# Substitutions in a nanobody against the Glomeromycetes protein 12257_t:CDS:1

Target, 12257_t:CDS:1 (possibly a single domain of it): MPDIDLNFIIRGDGVDGIFTLSVDNGKSVEFLKNEIRTNQRNLNKFDLYKNFSQSNNALVSTLRNPVTPDERQGRLMVPQEKISEYFTVLDIHALRENPPYLPEDGEIGPINVIIYPSAE

Starting nanobody (VHH): QVQLQESGGGLVQAGGSLRLSCAASGRTSSLLIVGWFRQAPGKEREFVAAVSTRTGRTYYADSVKGRFTISRDNAKNTVFLQMNSLKPEDTAVYYCAGSSYVPRYDDIETYAYWGKGTQVTVSS

The two are predicted to dock like this:
């Protein structure tokens, strides 16, 4: 399976906390969670949600100041399912015209996945 | 798995030029960024330059801006560092580095794959 590039944000971080991970979309969501744990060492328990918002600034603002504190944006990504149930290669390749986020360089592609940390 | 191999190091007089190459092999489609770091004797490894494999955007440490140019050969999975106007302070082992995970282009912790290094020595 080919690699896809996904942009992530942890609920509560600003746009400077967006990060990119290249992953085989034929792997499970649980595999993706393990890759995130390797690279975000302060995360232990968390859920992943597919984001549909096209405005990164609006999403970040909403995540920091939710109207309903327990409301979660997006669609839950179920750990046992494949990443490809949520993101196809064609969808992500079409987004490659917008570069992955690299914090000091301006324009970024949209956030694809929201990370919601859980209480331990 | 990605393997990185540097070449092009050597001895050069101050004011001279060198061109370093970094060849990538293995699962190279997963690389989001390729960069160069250097380590002088007795110093910590420091960021030099990086290039995004997706956009071609380049990034430089302040100490090398205007003197060094990073570039990428899209067809051959090779990244180059053209080093001009070299100074004795540029003497170091230069490491090629790469990652499939990018929070920051200049953070050594971003990079998961490393070459073995190539020595650059700039004499007075």
């Amino acid at each position: 399976m080919p690699d896809i590039d996904l942009n992530f944000i942890i609920r509560g971080d600003g746009v400077d906390g967006i990060f990119t991970l290249s992953v085989d979309n034929g792997k499970s969501v649980e595999f993706l969670k393990n890759e995130i744990r390797t690279n975000q060492r302060n995360l232990n328990k968390f859920d992943l949600y597919k984001n549909f918002s096209q405005s990164n600034n609006a999403l970040v603002s909403t995540l920091r100041n939710p109207v309903t504190p327990d409301e979660r944006q997006g669609r839950l990504m179920v750990p046992q399912e494949k990443i490809s149930e949520y993101f196809t290669v064609l969808d992500i390749h079409a987004l490659r015209e917008n570069p992955p986020y690299l914090p000091e360089d301006g324009e970024i592609g949209p956030i694809n996945v929201i990370i919601y940390p859980s209480a331990e | 798995q990605v393997q990185l191999q540097e070449s092009g190091g050597g001895l050069v007089q101050a004011g001279g030029s060198l061109r370093l190459s970094c060849a990538a092999s293995g699962r190279t489609s997963s690389l989001l960024i390729v960069g160069w770091f250097r380590q002088a004797p007795g110093k910590e490894r420091e960021f030099v330059a990086a290039v995004s494999t997706r956009t071609g955007r380049t990034y430089y440490a302040d100490s090398v801006k205007g003197r060094f140019t990073i570039s990428r050969d899209n067809a051959k999975n090779t990244v180059f560092l053209q080093m001009n106007s070299l100074k004795p302070e540029d003497t170091a082992v230069y490491y090629c580095a790469g990652s499939s995970y990018v929070p920051r282009y200049d953070d050594i912790e971003t990079y998961a794959y490393w070459g073995k290094g190539t020595q650059v020595t700039v004499s007075s």

The site on the target included a strand from Phe19 to Ser22, the acidic strand residues Asp3, Asp5 and Asp24, helical positions such as Asp16, Glu35 and Asn39, and a stretch from Pro99 to Asp105. The nanobody met it with all three binding loops, CDR1, CDR2 and CDR3. Residues are numbered sequentially along each chain, without an antibody scheme.

Every structure and outcome described here was computed, and none was measured in a laboratory.

## 1. Ser52Lys

Ser52Lys, in CDR2, was predicted to destabilize the complex severely compared with the starting design. The serine had only grazed target Leu102, and with lysine the binder could not be placed reliably. A long side chain may have lacked room here.

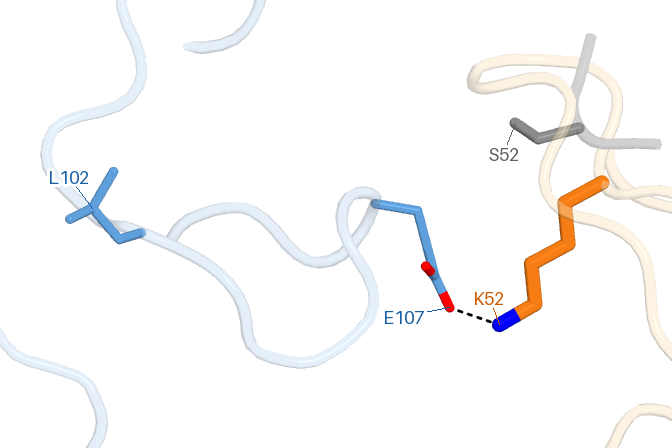
Ser52Lys, with the old side chain in gray, the new one in orange, and target Leu102 and Glu107 in blue. Throughout, dashed lines are the polar contacts of just the one model drawn; the text counts only contacts that most of the models share.

## 2. Tyr101Arg

With Tyr101Arg in CDR3, the modelled interaction got much weaker. The tyrosine had rested against target Phe19, Leu21 and Asn39, hydrogen bonding to Gln40 and the Asn39 backbone. Arginine gave no dependable binding arrangement, perhaps because a flexible, charged chain suited this partly nonpolar patch poorly.

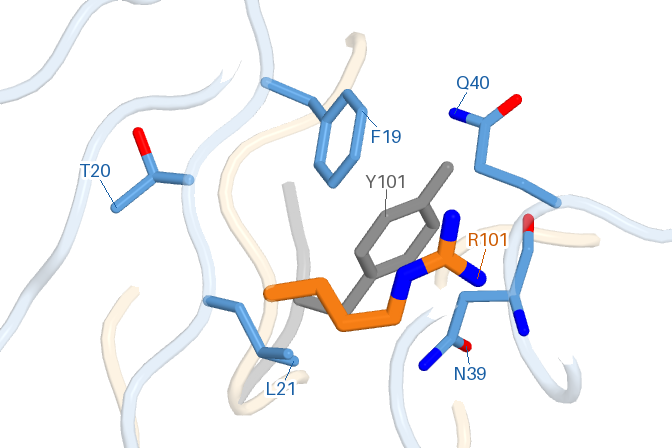
Tyr101Arg overlaid on the earlier pose, with target Phe19, Leu21, Asn39 and Gln40.

## 3. Tyr105Leu

The predicted effect of Tyr105Leu, also in CDR3, was strongly negative. Tyrosine had both lain against target Glu104 and hydrogen bonded to it. Leucine has neither a flat ring nor a hydroxyl, which may be why the binder's position became uncertain.

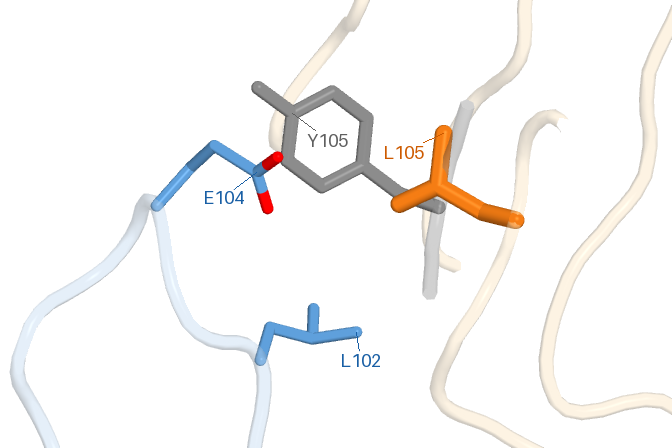
Tyr105Leu beside target Leu102 and Glu104.

## 4. Tyr101Phe

Tyr101Phe made the modelled interaction far weaker. This substitution kept the CDR3 ring and removed only its hydroxyl, yet no convincing complex emerged. That suggested a role for the tyrosine's polar contacts around target Asn39 and Gln40.

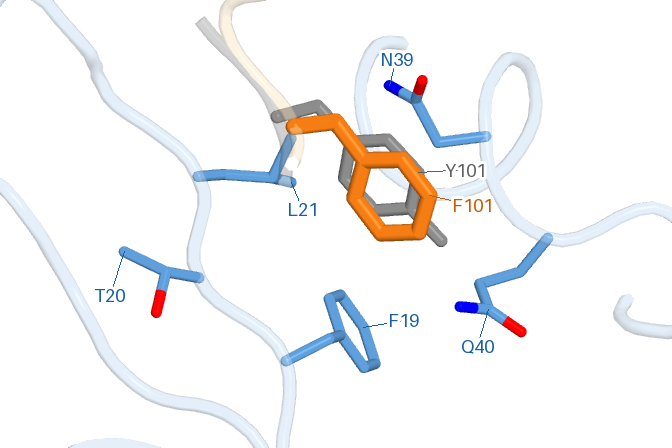
Tyr101Phe among target Phe19, Leu21, Asn39 and Gln40.

## 5. Tyr101Gln

Tyr101Gln was predicted to destabilize the complex greatly, and the binding geometry was left unresolved. Glutamine can form hydrogen bonds, but it probably could not reproduce the ring's fit against target Phe19 and Leu21.

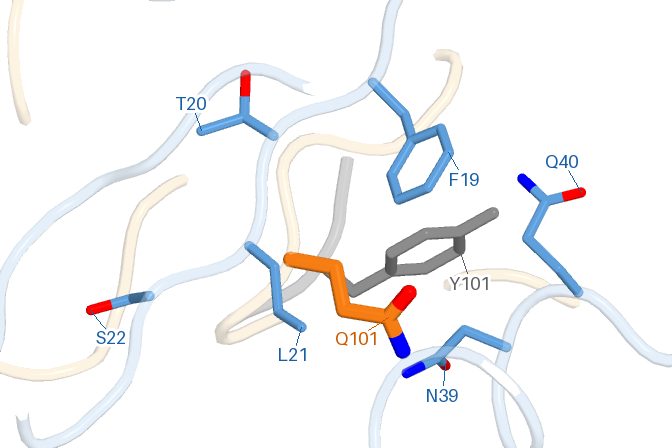
Tyr101Gln superimposed on the earlier pose, with target Phe19 to Ser22, Asn39 and Gln40.

## 6. Leu32Thr

In CDR1, Leu32Thr had a large negative predicted effect. Leucine had covered target Asp5, Thr20, Leu21 and Ser22, whereas the variant had no trustworthy placement. The shorter, more polar threonine presumably could not span that strand surface.

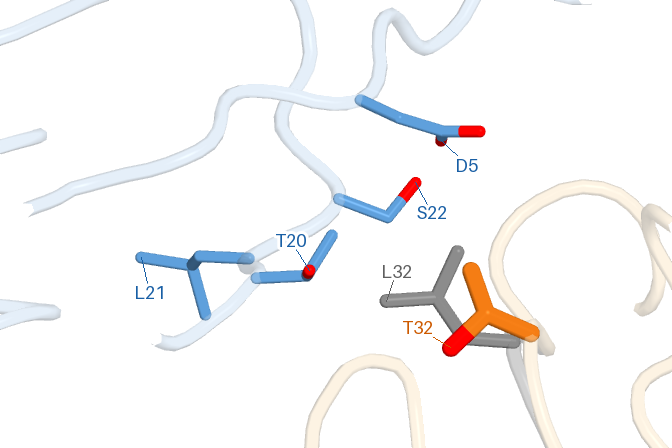
Leu32Thr overlaid on the earlier pose, with target Asp5, Thr20, Leu21 and Ser22.

## 7. Pro103Phe

The modelled interaction got much weaker with Pro103Phe in CDR3. The binder's proline had only brushed Phe19 and Pro103 of the target. The variant's contacts could not be assigned, though a rigid, bulky ring may have been hard to accommodate.

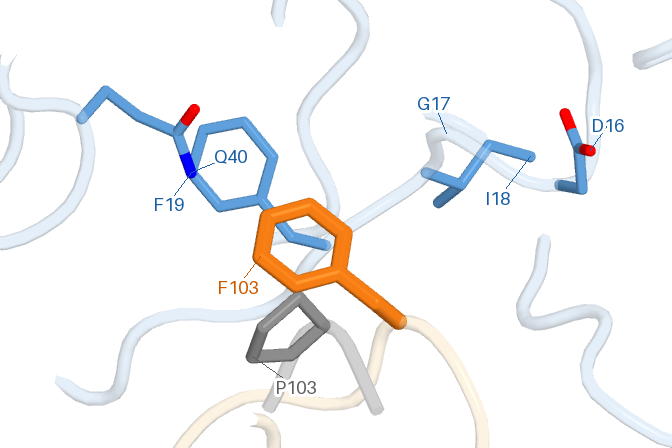
Binder Pro103Phe near target Asp16 to Phe19 and Gln40.

## 8. Tyr101Asn

For Tyr101Asn, the predicted effect was strongly negative, with no clear binding mode. Asparagine was likely too short to reach across target Phe19, Leu21, Asn39 and Gln40 as the tyrosine had.

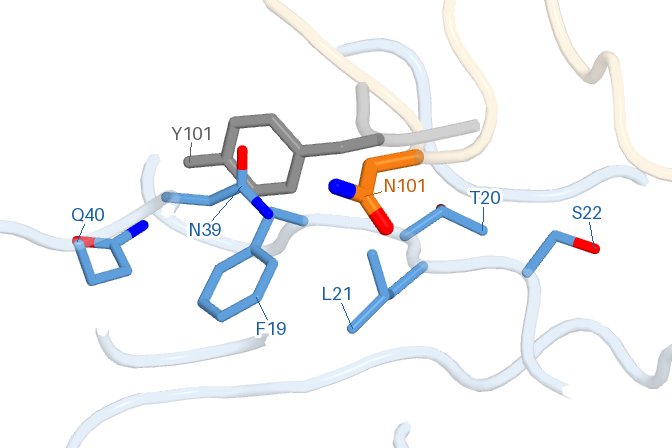
Tyr101Asn superimposed on the earlier pose, with target Phe19 to Ser22, Asn39 and Gln40.

## 9. Tyr59Phe

Tyr59Phe, in CDR2, was predicted to destabilize the complex. Tyrosine had leaned on target Leu102 and hydrogen bonded to Asp105, while phenylalanine lay against target Glu104 instead. The hydroxyl, a good donor to a carboxylate, may have held the ring in place.

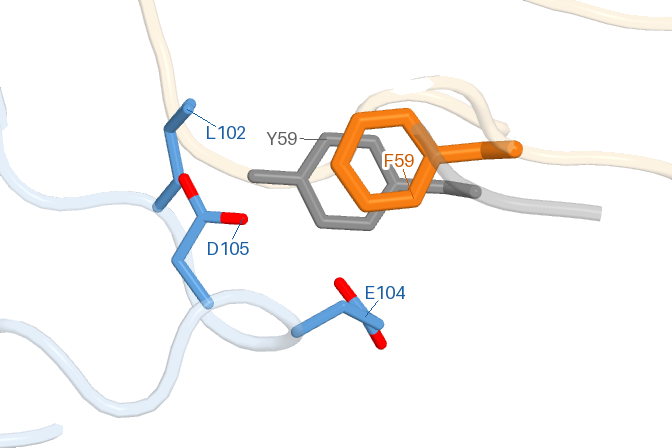
Tyr59Phe with target Leu102, Glu104 and Asp105.

## 10. Thr55Ala

Thr55Ala left the modelled interaction about the same. The CDR2 threonine had touched target Pro99, and alanine found no lasting partner. Elsewhere, binder Arg27 settled against target Asp3, binder Tyr101 lost its bond to the target's Asn39 backbone, and binder Tyr105 lost its packing against target Glu104. The Pro99 contact appeared dispensable, and the starting sequence remained the best design so far.

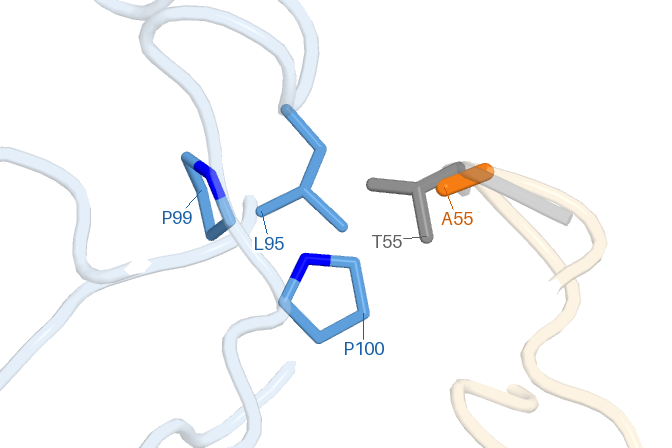
Thr55Ala near target Leu95, Pro99 and Pro100.

## 11. Tyr105Asn

Tyr105Asn weakened the modelled interaction sharply and left the binder's orientation in doubt. Asparagine can donate a hydrogen bond but is much shorter than tyrosine. Together with round 3, this suggested that neither a small polar group nor an aliphatic one could replace tyrosine beside target Glu104.

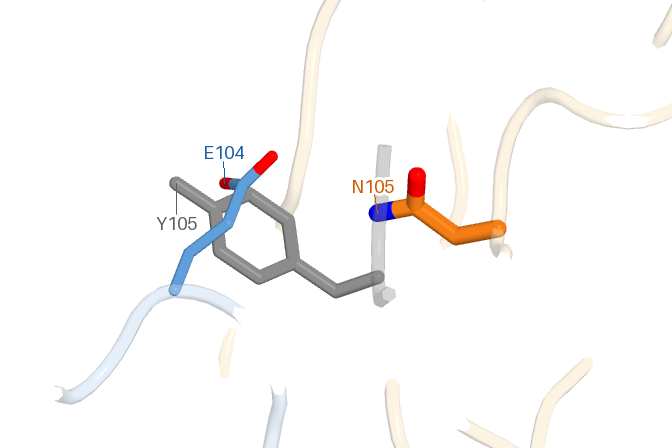
Tyr105Asn next to target Glu104.

## 12. Ser100Arg

Ser100Arg, in CDR3, was predicted to stabilize the complex and was carried forward in the best design so far. Arginine kept the serine's backbone-to-backbone hydrogen bond with target Ser22 and added a salt bridge to target Glu35. That charge pairing, made possible by a long cationic chain, probably explained the gain.

Elsewhere, binder Arg27 gained packing against target Asp3, and binder Thr55 left target Pro99. The target's Asn39 backbone now hydrogen bonded to binder Arg104 in place of Tyr101.

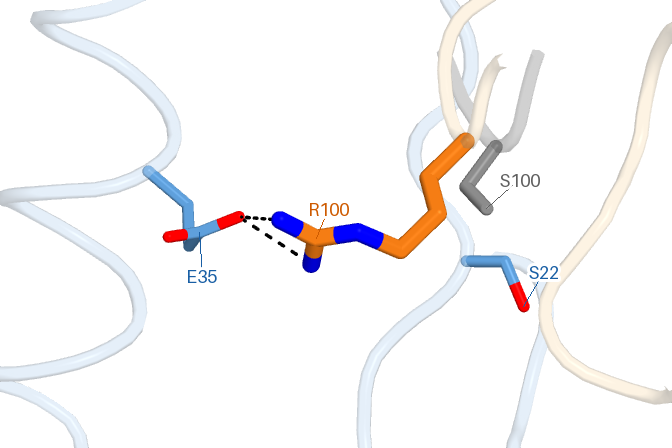
Ser100Arg with target Ser22 and Glu35.

## 13. Tyr101Phe

Repeated on the design carrying Arg100, Tyr101Phe had a negative predicted effect. The ring still sat against target Phe19, Leu21 and Asn39, but the hydrogen bond to Gln40 was gone. The penalty was milder than in round 4, though it again pointed to a useful hydroxyl.

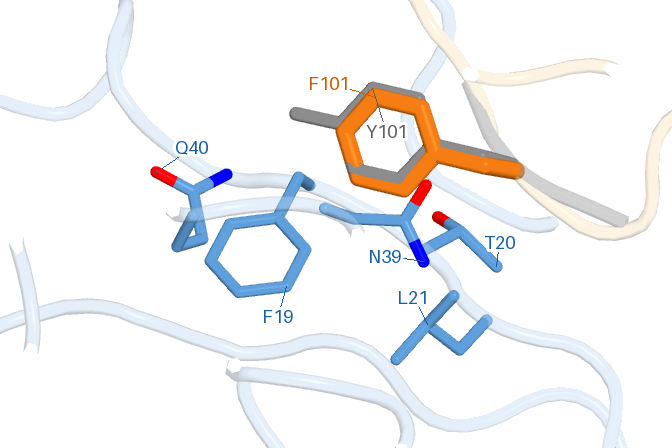
Tyr101Phe beside target Phe19, Leu21, Asn39 and Gln40.

## 14. Ser52Asn

With Ser52Asn, the modelled interaction got far weaker. Where serine had skimmed target Leu102, asparagine hydrogen bonded to target Glu107, and binder Arg27 lost its packing against target Asp3. These contacts did not explain so large a drop. As with lysine, the extra size may have been the problem.

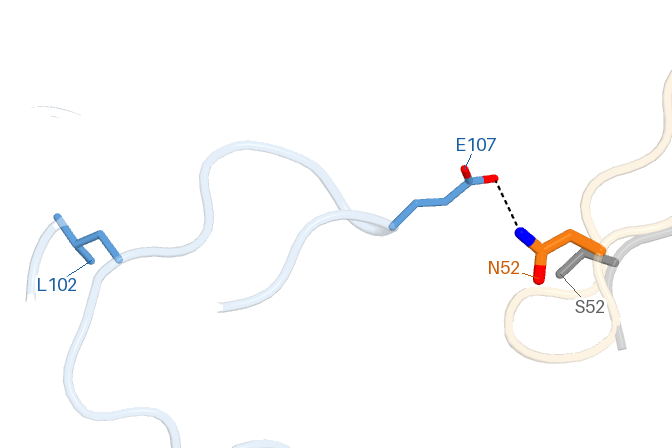
Ser52Asn with target Leu102 and Glu107.

## 15. Arg54Tyr

Arg54Tyr, in CDR2, was predicted to destabilize the complex heavily. Arginine had formed a salt bridge with target Asp5, which neutral tyrosine cannot do. Losing that pairing plausibly accounted for the lack of a well-defined complex.

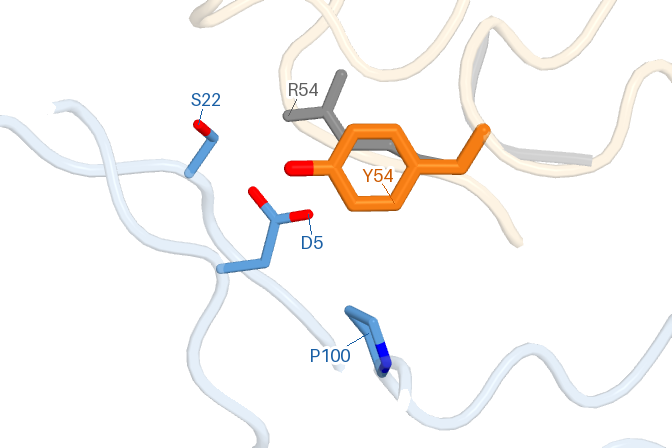
Arg54Tyr overlaid on the earlier pose, with target Asp5, Ser22 and Pro100.

## 16. Pro103Arg

Pro103Arg made the modelled interaction stronger and joined Ser100Arg in the best design so far. The binder's proline had by now been resting against target Phe19 and Pro103. Arginine instead lay along target Gly17 and Phe19 and hydrogen bonded to the Asp16 backbone. Its flexible stem and polar tip may have fitted where phenylalanine had not, although round 7 used a different parent design.

Binder Leu32, Arg54 and Thr55 also gained packing against target Asp5, Pro100 and Pro99, respectively. Binder Arg27 and Tyr101 lost theirs against target Asp3 and Leu21, and binder Arg104 lost its bond to the target's Asn39 backbone.

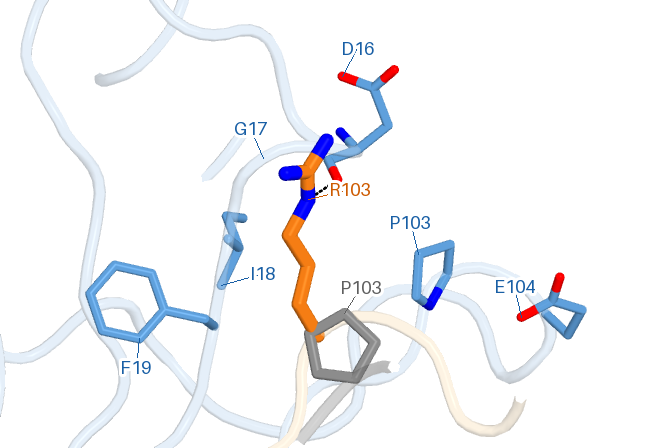
Binder Pro103Arg with target Asp16 to Phe19, Pro103 and Glu104.

## 17. Tyr101Gly

The predicted effect of Tyr101Gly was strongly negative. Glycine removed the ring that had contacted target Phe19 and Asn39, and it may also have loosened CDR3. The binder could no longer be positioned with confidence.

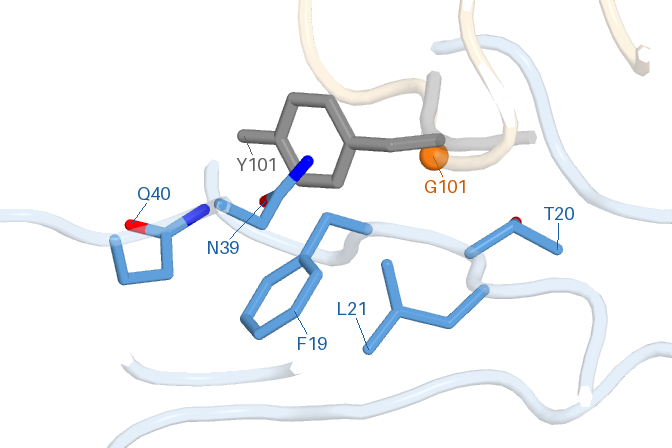
Tyr101Gly among target Phe19, Leu21, Asn39 and Gln40.

## 18. Val102Trp

Val102Trp, in CDR3, weakened the modelled interaction. Tryptophan kept valine's backbone pairing with target Thr20 and its contact with target Leu102, and it added a hydrogen bond to target Glu104. However, binder Tyr59 lost its packing against Leu102, suggesting that the large ring crowded a useful neighbour.

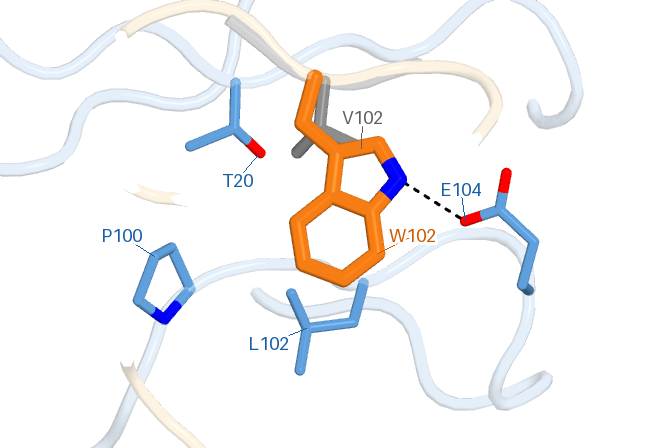
Val102Trp with target Thr20, Pro100, Leu102 and Glu104.

## The final design

The best design overall was Ser100Arg/Pro103Arg. Its modelled interaction was much stronger than that of the starting nanobody, and its interface was predicted with moderate confidence.

Final sequence: QVQLQESGGGLVQAGGSLRLSCAASGRTSSLLIVGWFRQAPGKEREFVAAVSTRTGRTYYADSVKGRFTISRDNAKNTVFLQMNSLKPEDTAVYYCAGSRYVRRYDDIETYAYWGKGTQVTVSS

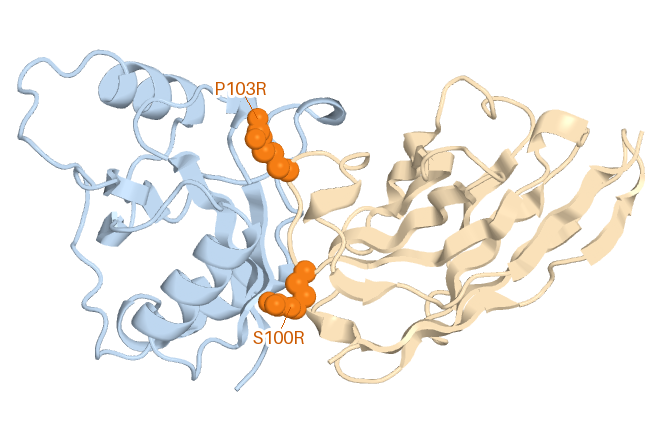
The whole final complex, with the target in pale blue, the binder in pale orange and the Ser100Arg/Pro103Arg side chains as orange spheres.

## What this target wants from a binder

The predictions favored a CDR3 that paired with the target's strand, through backbone hydrogen bonds from binder positions 100 and 102 to target Ser22 and Thr20. Between them, binder Tyr101 lay against target Phe19 and Asn39 and outperformed every replacement tried, although its hydrogen bonds were absent from the final model. Binder Leu32 and Val102 supplied nonpolar packing against the strand and target Leu102, respectively.

Around this core, the predictions favored arginines facing the acidic surface. Binder Arg100 paired with target Glu35 and binder Arg54 with target Asp5, while binder Arg103 reached the target's Asp16 backbone. Binder Arg27 (to target Asp3 and Asp24) and Arg57 (to target Asp105) also formed salt bridges, but neither was varied. Tyrosine was preferred at binder positions 59 and 105, beside target Asp105 and Glu104.

In the binder, the predictions argued against replacing these tyrosines, shortening Leu32, removing the charge of Arg54, enlarging Ser52, or placing bulky aromatic rings at 102 or 103. Position 55 tolerated alanine. An added hydrogen bond was not enough to justify a substitution, since Ser52Asn and Val102Trp each made one and still weakened the modelled interaction.